# Substitutions in a minibinder against a Burkholderiales hemin receptor

The surface covered by the binder was a largely helical face of a hemin receptor from Burkholderiales, where alanine, valine and leucine side chains lay among glutamines and histidines. The 88-residue minibinder laid its second and third helices across this face. All structures and outcomes described here came from a model's predictions, and none was measured in a laboratory.

Target sequence (possibly one domain of the protein): MNAAQISLVRSSFDSVRPIATQAAAMFYDRLFERQPSVAPLFRGNMAQQGERLMAMIGAAVQLLDQPQRLDQTLVELGQRHMGYGVKPEHYDAVGGALLDTLAAGLGPAFTADTRQAWAALYAHVSHTMQAAALVA

Starting binder sequence: SREEFERRMDAIKDKFRRKLEKVKGGDDREVIRRYLLEFLEEADREVRENVDEPEEADRVKRRVLREVVRYLRRRVRRGEIRRPDRNQ

Here is the predicted structure of the unmutated complex.
Amino acid sequence: MNAAQISLVRSSFDSVRPIATQAAAMFYDRLFERQPSVAPLFRGNMAQQGERLMAMIGAAVQLLDQPQRLDQTLVELGQRHMGYGVKPEHYDAVGGALLDTLAAGLGPAFTADTRQAWAALYAHVSHTMQAAALVA
Amino acid sequence: SREEFERRMDAIKDKFRRKLEKVKGGDDREVIRRYLLEFLEEADREVRENVDEPEEADRVKRRVLREVVRYLRRRVRRGEIRRPDRNQ
Repeated sequence: MNAAQISLVRSSFDSVRPIATQAAAMFYDRLFERQPSVAPLFRGNMAQQGERLMAMIGAAVQLLDQPQRLDQTLVELGQRHMGYGVKPEHYDAVGGALLDTLAAGLGPAFTADTRQAWAALYAHVSHTMQAAALVA
Repeated sequence: SREEFERRMDAIKDKFRRKLEKVKGGDDREVIRRYLLEFLEEADREVRENVDEPEEADRVKRRVLREVVRYLRRRVRRGEIRRPDRNQ
């Protein structure tokens, strides 16, 4: 990601932060609509899992200009999710739900360039964490 | 050239796979973490040095990582990687 893409992600993330509770609710609605089979992974822990997801995204956003530290963080997080039972289609559904939620929450401010920057970030995060989980 | 880039990227992936094959059990989480981080750095550097357009660079990195994830899934399914305590 270049400097312009990093700026787009950081500014849009800052815009979502004040509506984080609404964003989390929208995210789960979209996620379960896209991939109902993830529901058992979130039962009983949705509020906690939502907070964990936002924290992971926030940490990644803070490290966008430090790619080696970002990768170290993502590998550590992925190794802690070993045996979680998450499938490739689950990661795809999470990515789609995330982008749909950002689009709904930001409206016209979620430009095509901003969407593309978020998609690139999520692809890197998800694949790096998947690789780390598989070798743990 | 595109062919030279792909050959160098394949060599980076092969190096990572060979290193993982040497870790056949035991509690080597730190060694495996180091190998994965080395791979990520080498792949990122190869893309940065050979792919100038940001969107193409992102597509190539996504492709390379997806291929490695598929490989790792195959190895885990066959029981070739997920046996960290085979050092008994």

Each mutant was made from, and compared with, the best design up to that point, called the incumbent. Substituted residues always belonged to the binder.

## 1. Leu36 to Met and Leu37 to Tyr

In helix 2, Leu36 lay against target Val75, Ala131 and Ala132, and Leu37 against target Asp71, Gln72 and Val75. With Met and Tyr in their places, computed binding fell sharply. Met36 kept only Ala131, and Tyr37 lost Asp71. The leucines probably fitted this surface more closely, although the two effects could not be separated.

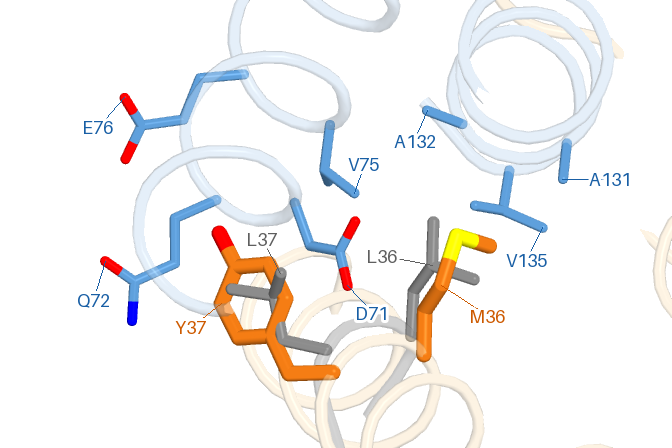
Leu36 to Met and Leu37 to Tyr near target Asp71, Val75 and Ala131, with old side chains gray, new ones orange and target residues blue. The close-ups each come from a single predicted structure, whose polar contacts are dashed; the discussion ignores those that don't recur across predictions.

## 2. Arg29 to Gln and Leu72 to Ile

Arg29 in helix 2 grazed target Gln79 and Ala136, while Leu72 in helix 3 rested on target Ala131, Leu134 and Val135. The mutant ranked far lower. Gln29 leaned on Ala136 and Ile72 retained the leucine's partners, so the contacts did not explain the drop.

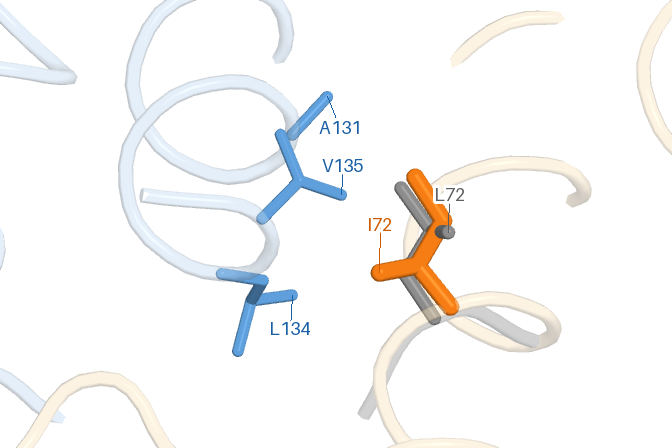
Leu72 to Ile beside target Ala131, Leu134 and Val135.

## 3. Leu37 to Ile

Leu37, which spanned target Asp71, Gln72 and Val75, was exchanged for its isomer. By the model, this mutant was less likely to bind. Ile37 reached only Val75. Isoleucine branches closer to the backbone with no change in hydrophobic character, so shape appeared to matter here.

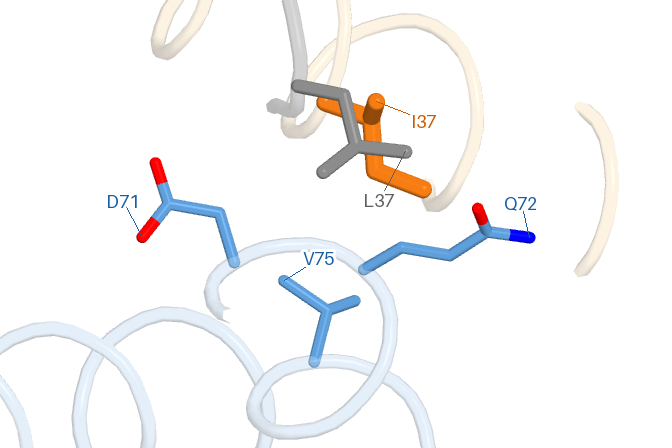
Leu37 to Ile beside target Asp71, Gln72 and Val75.

## 4. Arg29 to Ser and Asp58 to Trp

Arg29 lightly touched target Gln79 and Ala136, and Asp58 in helix 3 sat against target Ala120. Computed binding went down steeply. Ser29 brushed Gln79 and Val135, Trp58 spread over Met1, Ala120 and His124, and binder Pro84 gained contact with target Ala136. The added contacts did not compensate, perhaps because the bulky indole fitted poorly or the arginine was missed.

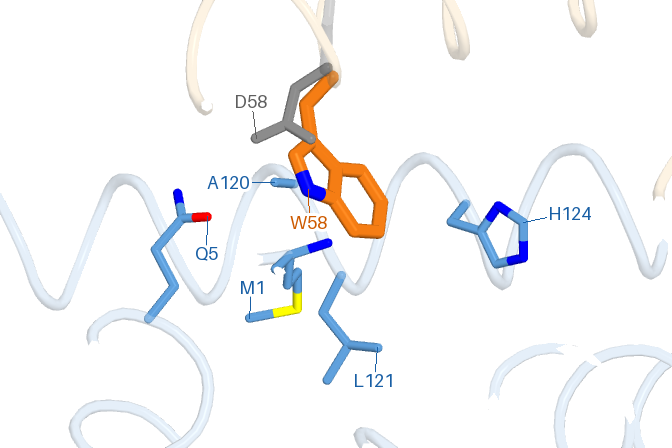
Asp58 to Trp near target Met1, Ala120 and His124.

## 5. Arg66 to Tyr

Arg66 in helix 3 lay along target His127. Its replacement left the ranking about the same. Tyr66 only skimmed the histidine, and binder Arg33 lost its hydrogen bond to target Gln79, suggesting that neither interaction was essential.

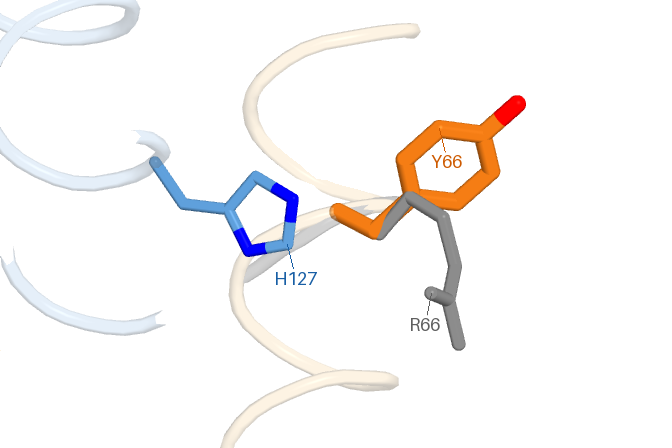
Arg66 to Tyr beside target His127.

## 6. Arg29 to Leu and Arg73 to Gln

Arg29 had marginal contact with target Gln79 and Ala136. Arg73 in helix 3 touched target Pro88 and Leu134 and hydrogen-bonded to Gln130. The double mutant ranked lower. Leu29 settled against Ala136, Gln73 kept only Leu134, and binder Arg66 left target His127. Glutamine's shorter reach was a plausible cause, but was not tested alone.

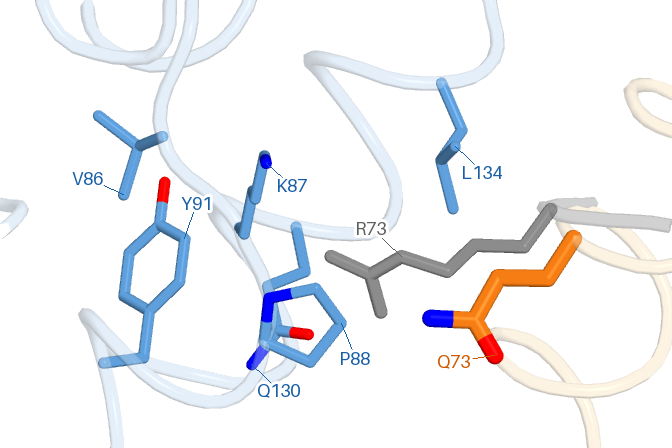
Arg73 to Gln near target Pro88, Gln130 and Leu134.

## 7. Arg62 to Glu

This substitution reversed the charge of a helix 3 residue that contacted target Ala123 and His127. Computed binding went up, and the mutant became the incumbent. Glu62 rested against Ala123 only, and the hydrogen bond from binder Arg33 to target Gln79 disappeared, so no new contact accounted for the gain. A carboxylate may have suited the nearby target histidines, which can donate hydrogen bonds and carry positive charge.

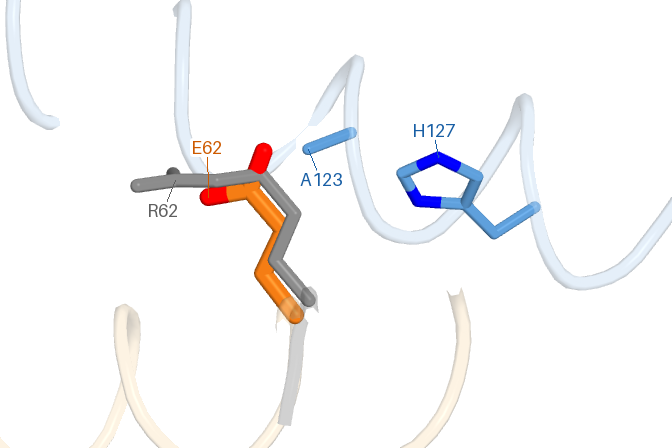
Arg62 to Glu beside target Ala123 and His127.

## 8. Glu41 to Phe and Leu72 to Arg

Glu41 in helix 2 hydrogen-bonded to target Gln68, and Leu72 covered target Ala131, Leu134 and Val135. The model judged the mutant much less likely to bind and could not place it reliably on the target. Phenylalanine cannot make that hydrogen bond, and arginine would bring charge into a nonpolar patch; either could have been responsible.

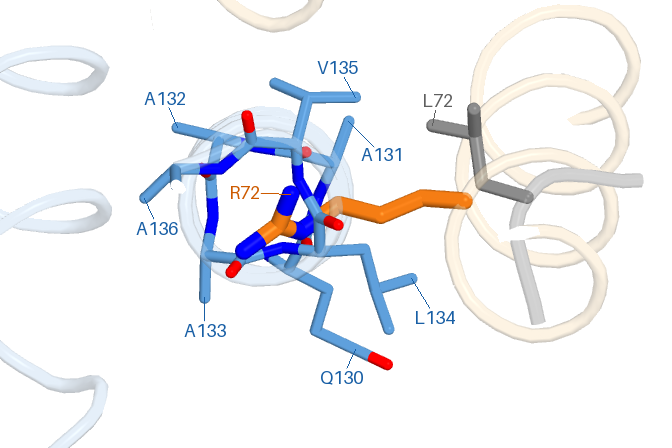
Leu72 to Arg, with the mutant overlaid on the earlier design's pose, near target Ala131, Leu134 and Val135.

## 9. Val23 to Ile

Val23 lay in a binder loop and had no persistent contact with the target. Computed binding was essentially unchanged. Ile23 also stayed clear of the interface, which probably explained the lack of effect.

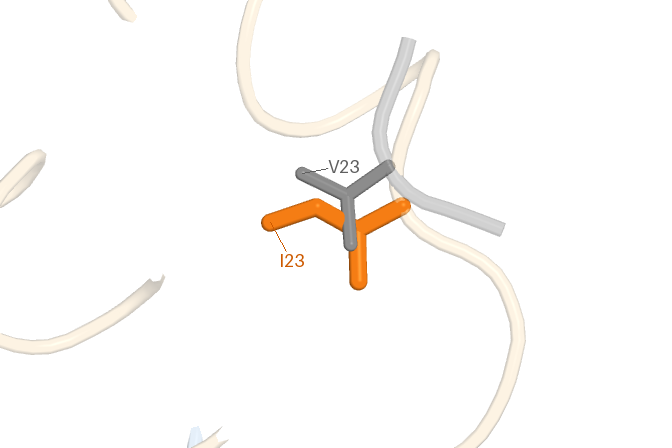
Val23 to Ile, with no target residue near enough to be drawn.

## 10. Arg29 to Tyr and Asp58 to Tyr

In the incumbent, Arg29 rested on target Ala136, while Asp58 touched target Ala120 and hydrogen-bonded to Gln5 and the backbone of Met1. The mutant ranked far below it. Tyr29 kept Ala136 and hydrogen-bonded to Gln79, whereas Tyr58 retained only Ala120. Binder Glu55 gained a hydrogen bond to target Gln116 and eased away from the like-charged Asp113. A poor fit of either ring may have outweighed these gains.

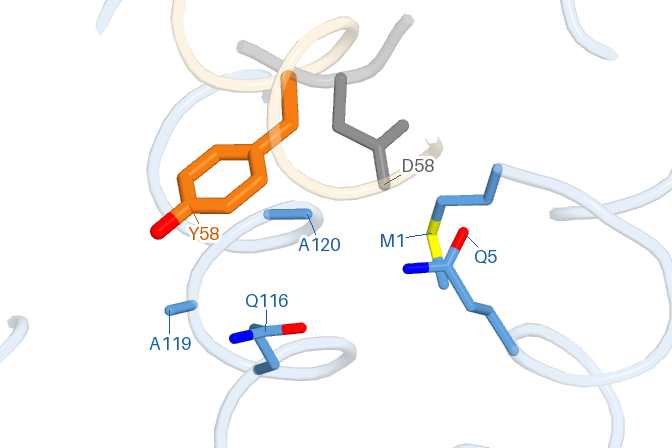
Asp58 to Tyr near target Met1, Gln5 and Ala120.

## 11. Leu37 to Trp and Glu55 to Leu

Leu37 contacted target Asp71, Gln72 and Val75; Glu55 in helix 3 touched target Gln116 and lay near Asp113. A large fall in computed binding followed. Trp37 kept only Val75, and Leu55 just reached Gln5. Binder Arg33 and Leu36 lost target Val75 and binder Leu40 lost Asp71, although binder Arg29 gained a hydrogen bond to the Ala136 backbone. The pattern suggested that tryptophan pushed helix 2 away, but Leu55 could have contributed.

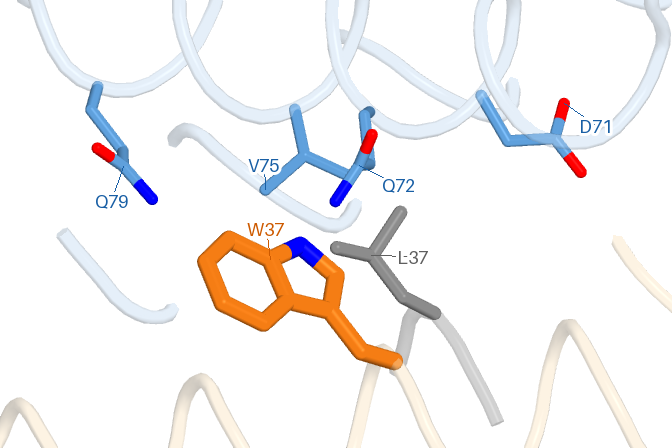
Leu37 to Trp beside target Asp71, Gln72 and Val75.

## 12. Arg66 to Lys and Ile81 to Val

Both residues lay in helix 3, Arg66 against target His127 and Ile81 at the very edge of target Leu134. This mutant was more likely to bind, by the model, and replaced the incumbent, carrying Glu62 forward. Lys66 kept His127, and Val81 made no lasting target contact. The contacts offered no clear reason for the gain, and neither substitution could be credited alone.

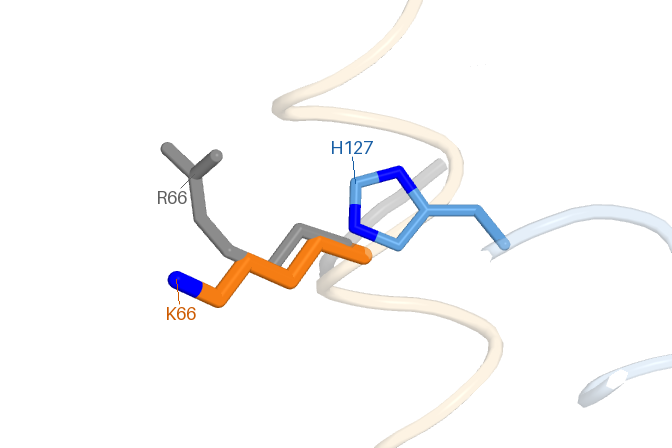
Arg66 to Lys beside target His127.

## 13. Arg33 to Gln and Asp58 to Ile

Arg33 in helix 2 lay over target Val75. Asp58 touched target Met1 and Ala120 and hydrogen-bonded to the Met1 backbone. Computed binding went down. Gln33 preserved the Val75 contact, while Ile58 kept only Ala120. A branched hydrophobic residue may have been ill suited near the target's polar amino terminus, though losing the charge at 33 could also have mattered.

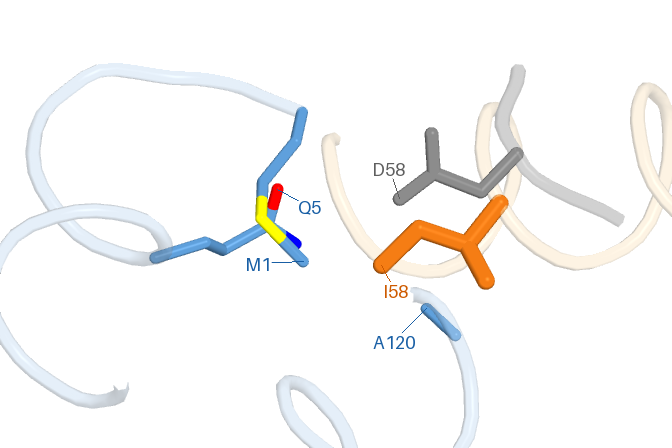
Asp58 to Ile near target Met1, Gln5 and Ala120.

## 14. Arg86 to Pro

Arg86, in the binder's terminal loop, did not consistently touch the target. The mutant ranked level with the incumbent. Pro86 made no stable contact either, and its backbone restriction was presumably harmless outside a helix.

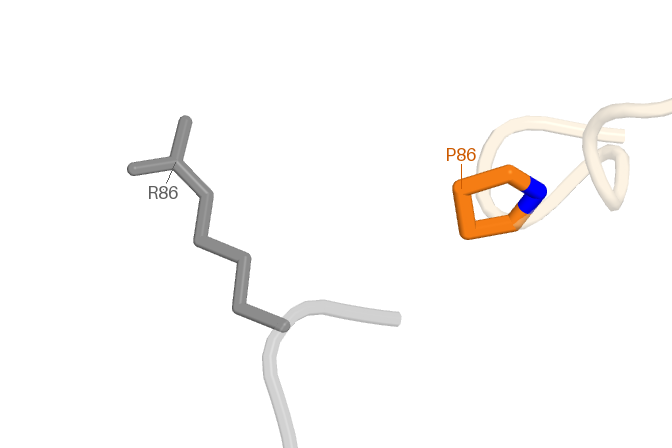
Arg86 to Pro, with the old binder overlaid on the new pose and no target residue near enough to be drawn.

## 15. Leu40 to His and Asp58 to Thr

Leu40 in helix 2 leaned on target Asp71, and Asp58 engaged target Met1 and Ala120. The pair made binding much less likely in the model. His40 kept Asp71 and added a hydrogen bond to target Thr128, while Thr58 lost Met1. Binder Pro54 also lost target Asn2, and binder Glu62 lost a hydrogen bond it had formed with target His127. Either substitution may have disturbed the seating of helix 3.

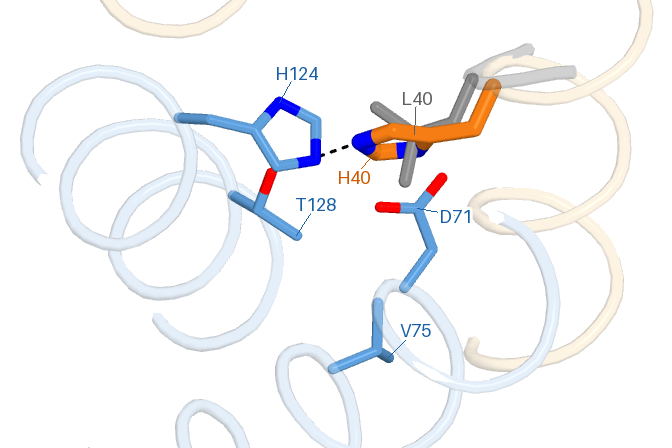
Leu40 to His near target Asp71, Val75, His124 and Thr128.

## 16. Asp58 to Asn

Asp58, which touched target Ala120 and hydrogen-bonded to the Met1 backbone, was replaced by its neutral amide. Computed binding held roughly steady. Asn58 kept Ala120 but lost Met1, so neither the charge nor that hydrogen bond seemed necessary. The earlier losses involving this position more likely reflected side-chain size and shape, or the accompanying substitutions.

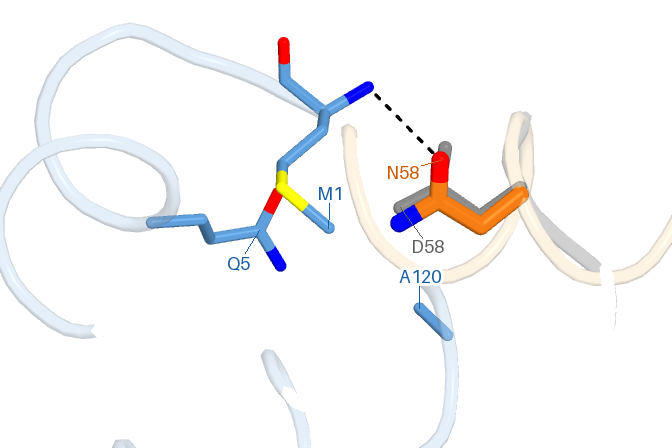
Asp58 to Asn near target Met1, Gln5 and Ala120.

## 17. Ile32 to Lys and Val76 to Ile

Ile32 in helix 2 touched target Val135, and Val76 in helix 3 touched target Leu134. The ranking scarcely moved. Both new residues kept those partners, binder Leu20 gained Val135, and binder Asp58 no longer rested against target Met1. Lysine's aliphatic stem could probably stand in for isoleucine at this edge of the interface.

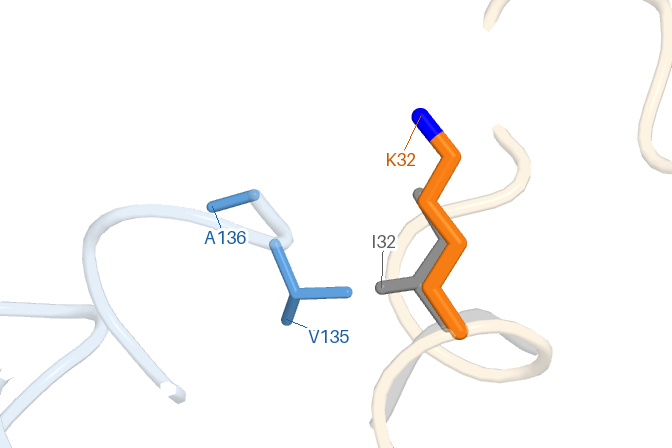
Ile32 to Lys beside target Val135 and Ala136.

## Final design and preferences of the target

The best design overall was mutant 12, which combined Arg62 to Glu, Arg66 to Lys and Ile81 to Val. It ranked higher than the starting design, and its interface was predicted with confidence.

Final binder sequence: SREEFERRMDAIKDKFRRKLEKVKGGDDREVIRRYLLEFLEEADREVRENVDEPEEADRVKERVLKEVVRYLRRRVRRGEVRRPDRNQ

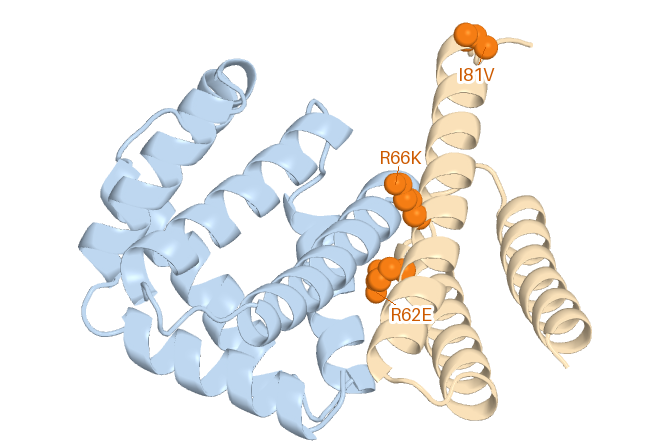
The whole final complex, with the target pale blue, the binder pale orange and side chains differing from the start shown as orange spheres.

The predictions favored a core of closely fitting aliphatic side chains. Binder Leu36, Leu37 and Leu40 covered the target from Asp71 to Val75, with Leu36 also reaching Ala131 and Ala132. Binder Leu65, Val69, Leu72 and Val76 followed the target helix from His127 to Val135. The evidence for leucine was clearest at 37, where even isoleucine alone lowered computed binding; positions 36, 40 and 72 were changed only in pairs.

Around this core, the model favored glutamate over arginine at binder position 62, which in the final complex hydrogen-bonded to target His124 and His127. Binder Glu41 and Arg73 supplied hydrogen bonds to target Gln68 and Gln130, and a small polar residue, Asp or Asn, served at 58. Binder positions 32, 66 and 76 and the tested loop sites appeared tolerant.

The predictions argued against aromatic or charged replacements for the core leucines and against bulky or β-branched residues at 58. Every mutant lacking Arg29 also ranked lower, although each carried a second substitution. Extra contacts alone did not make a design more likely to bind in the model.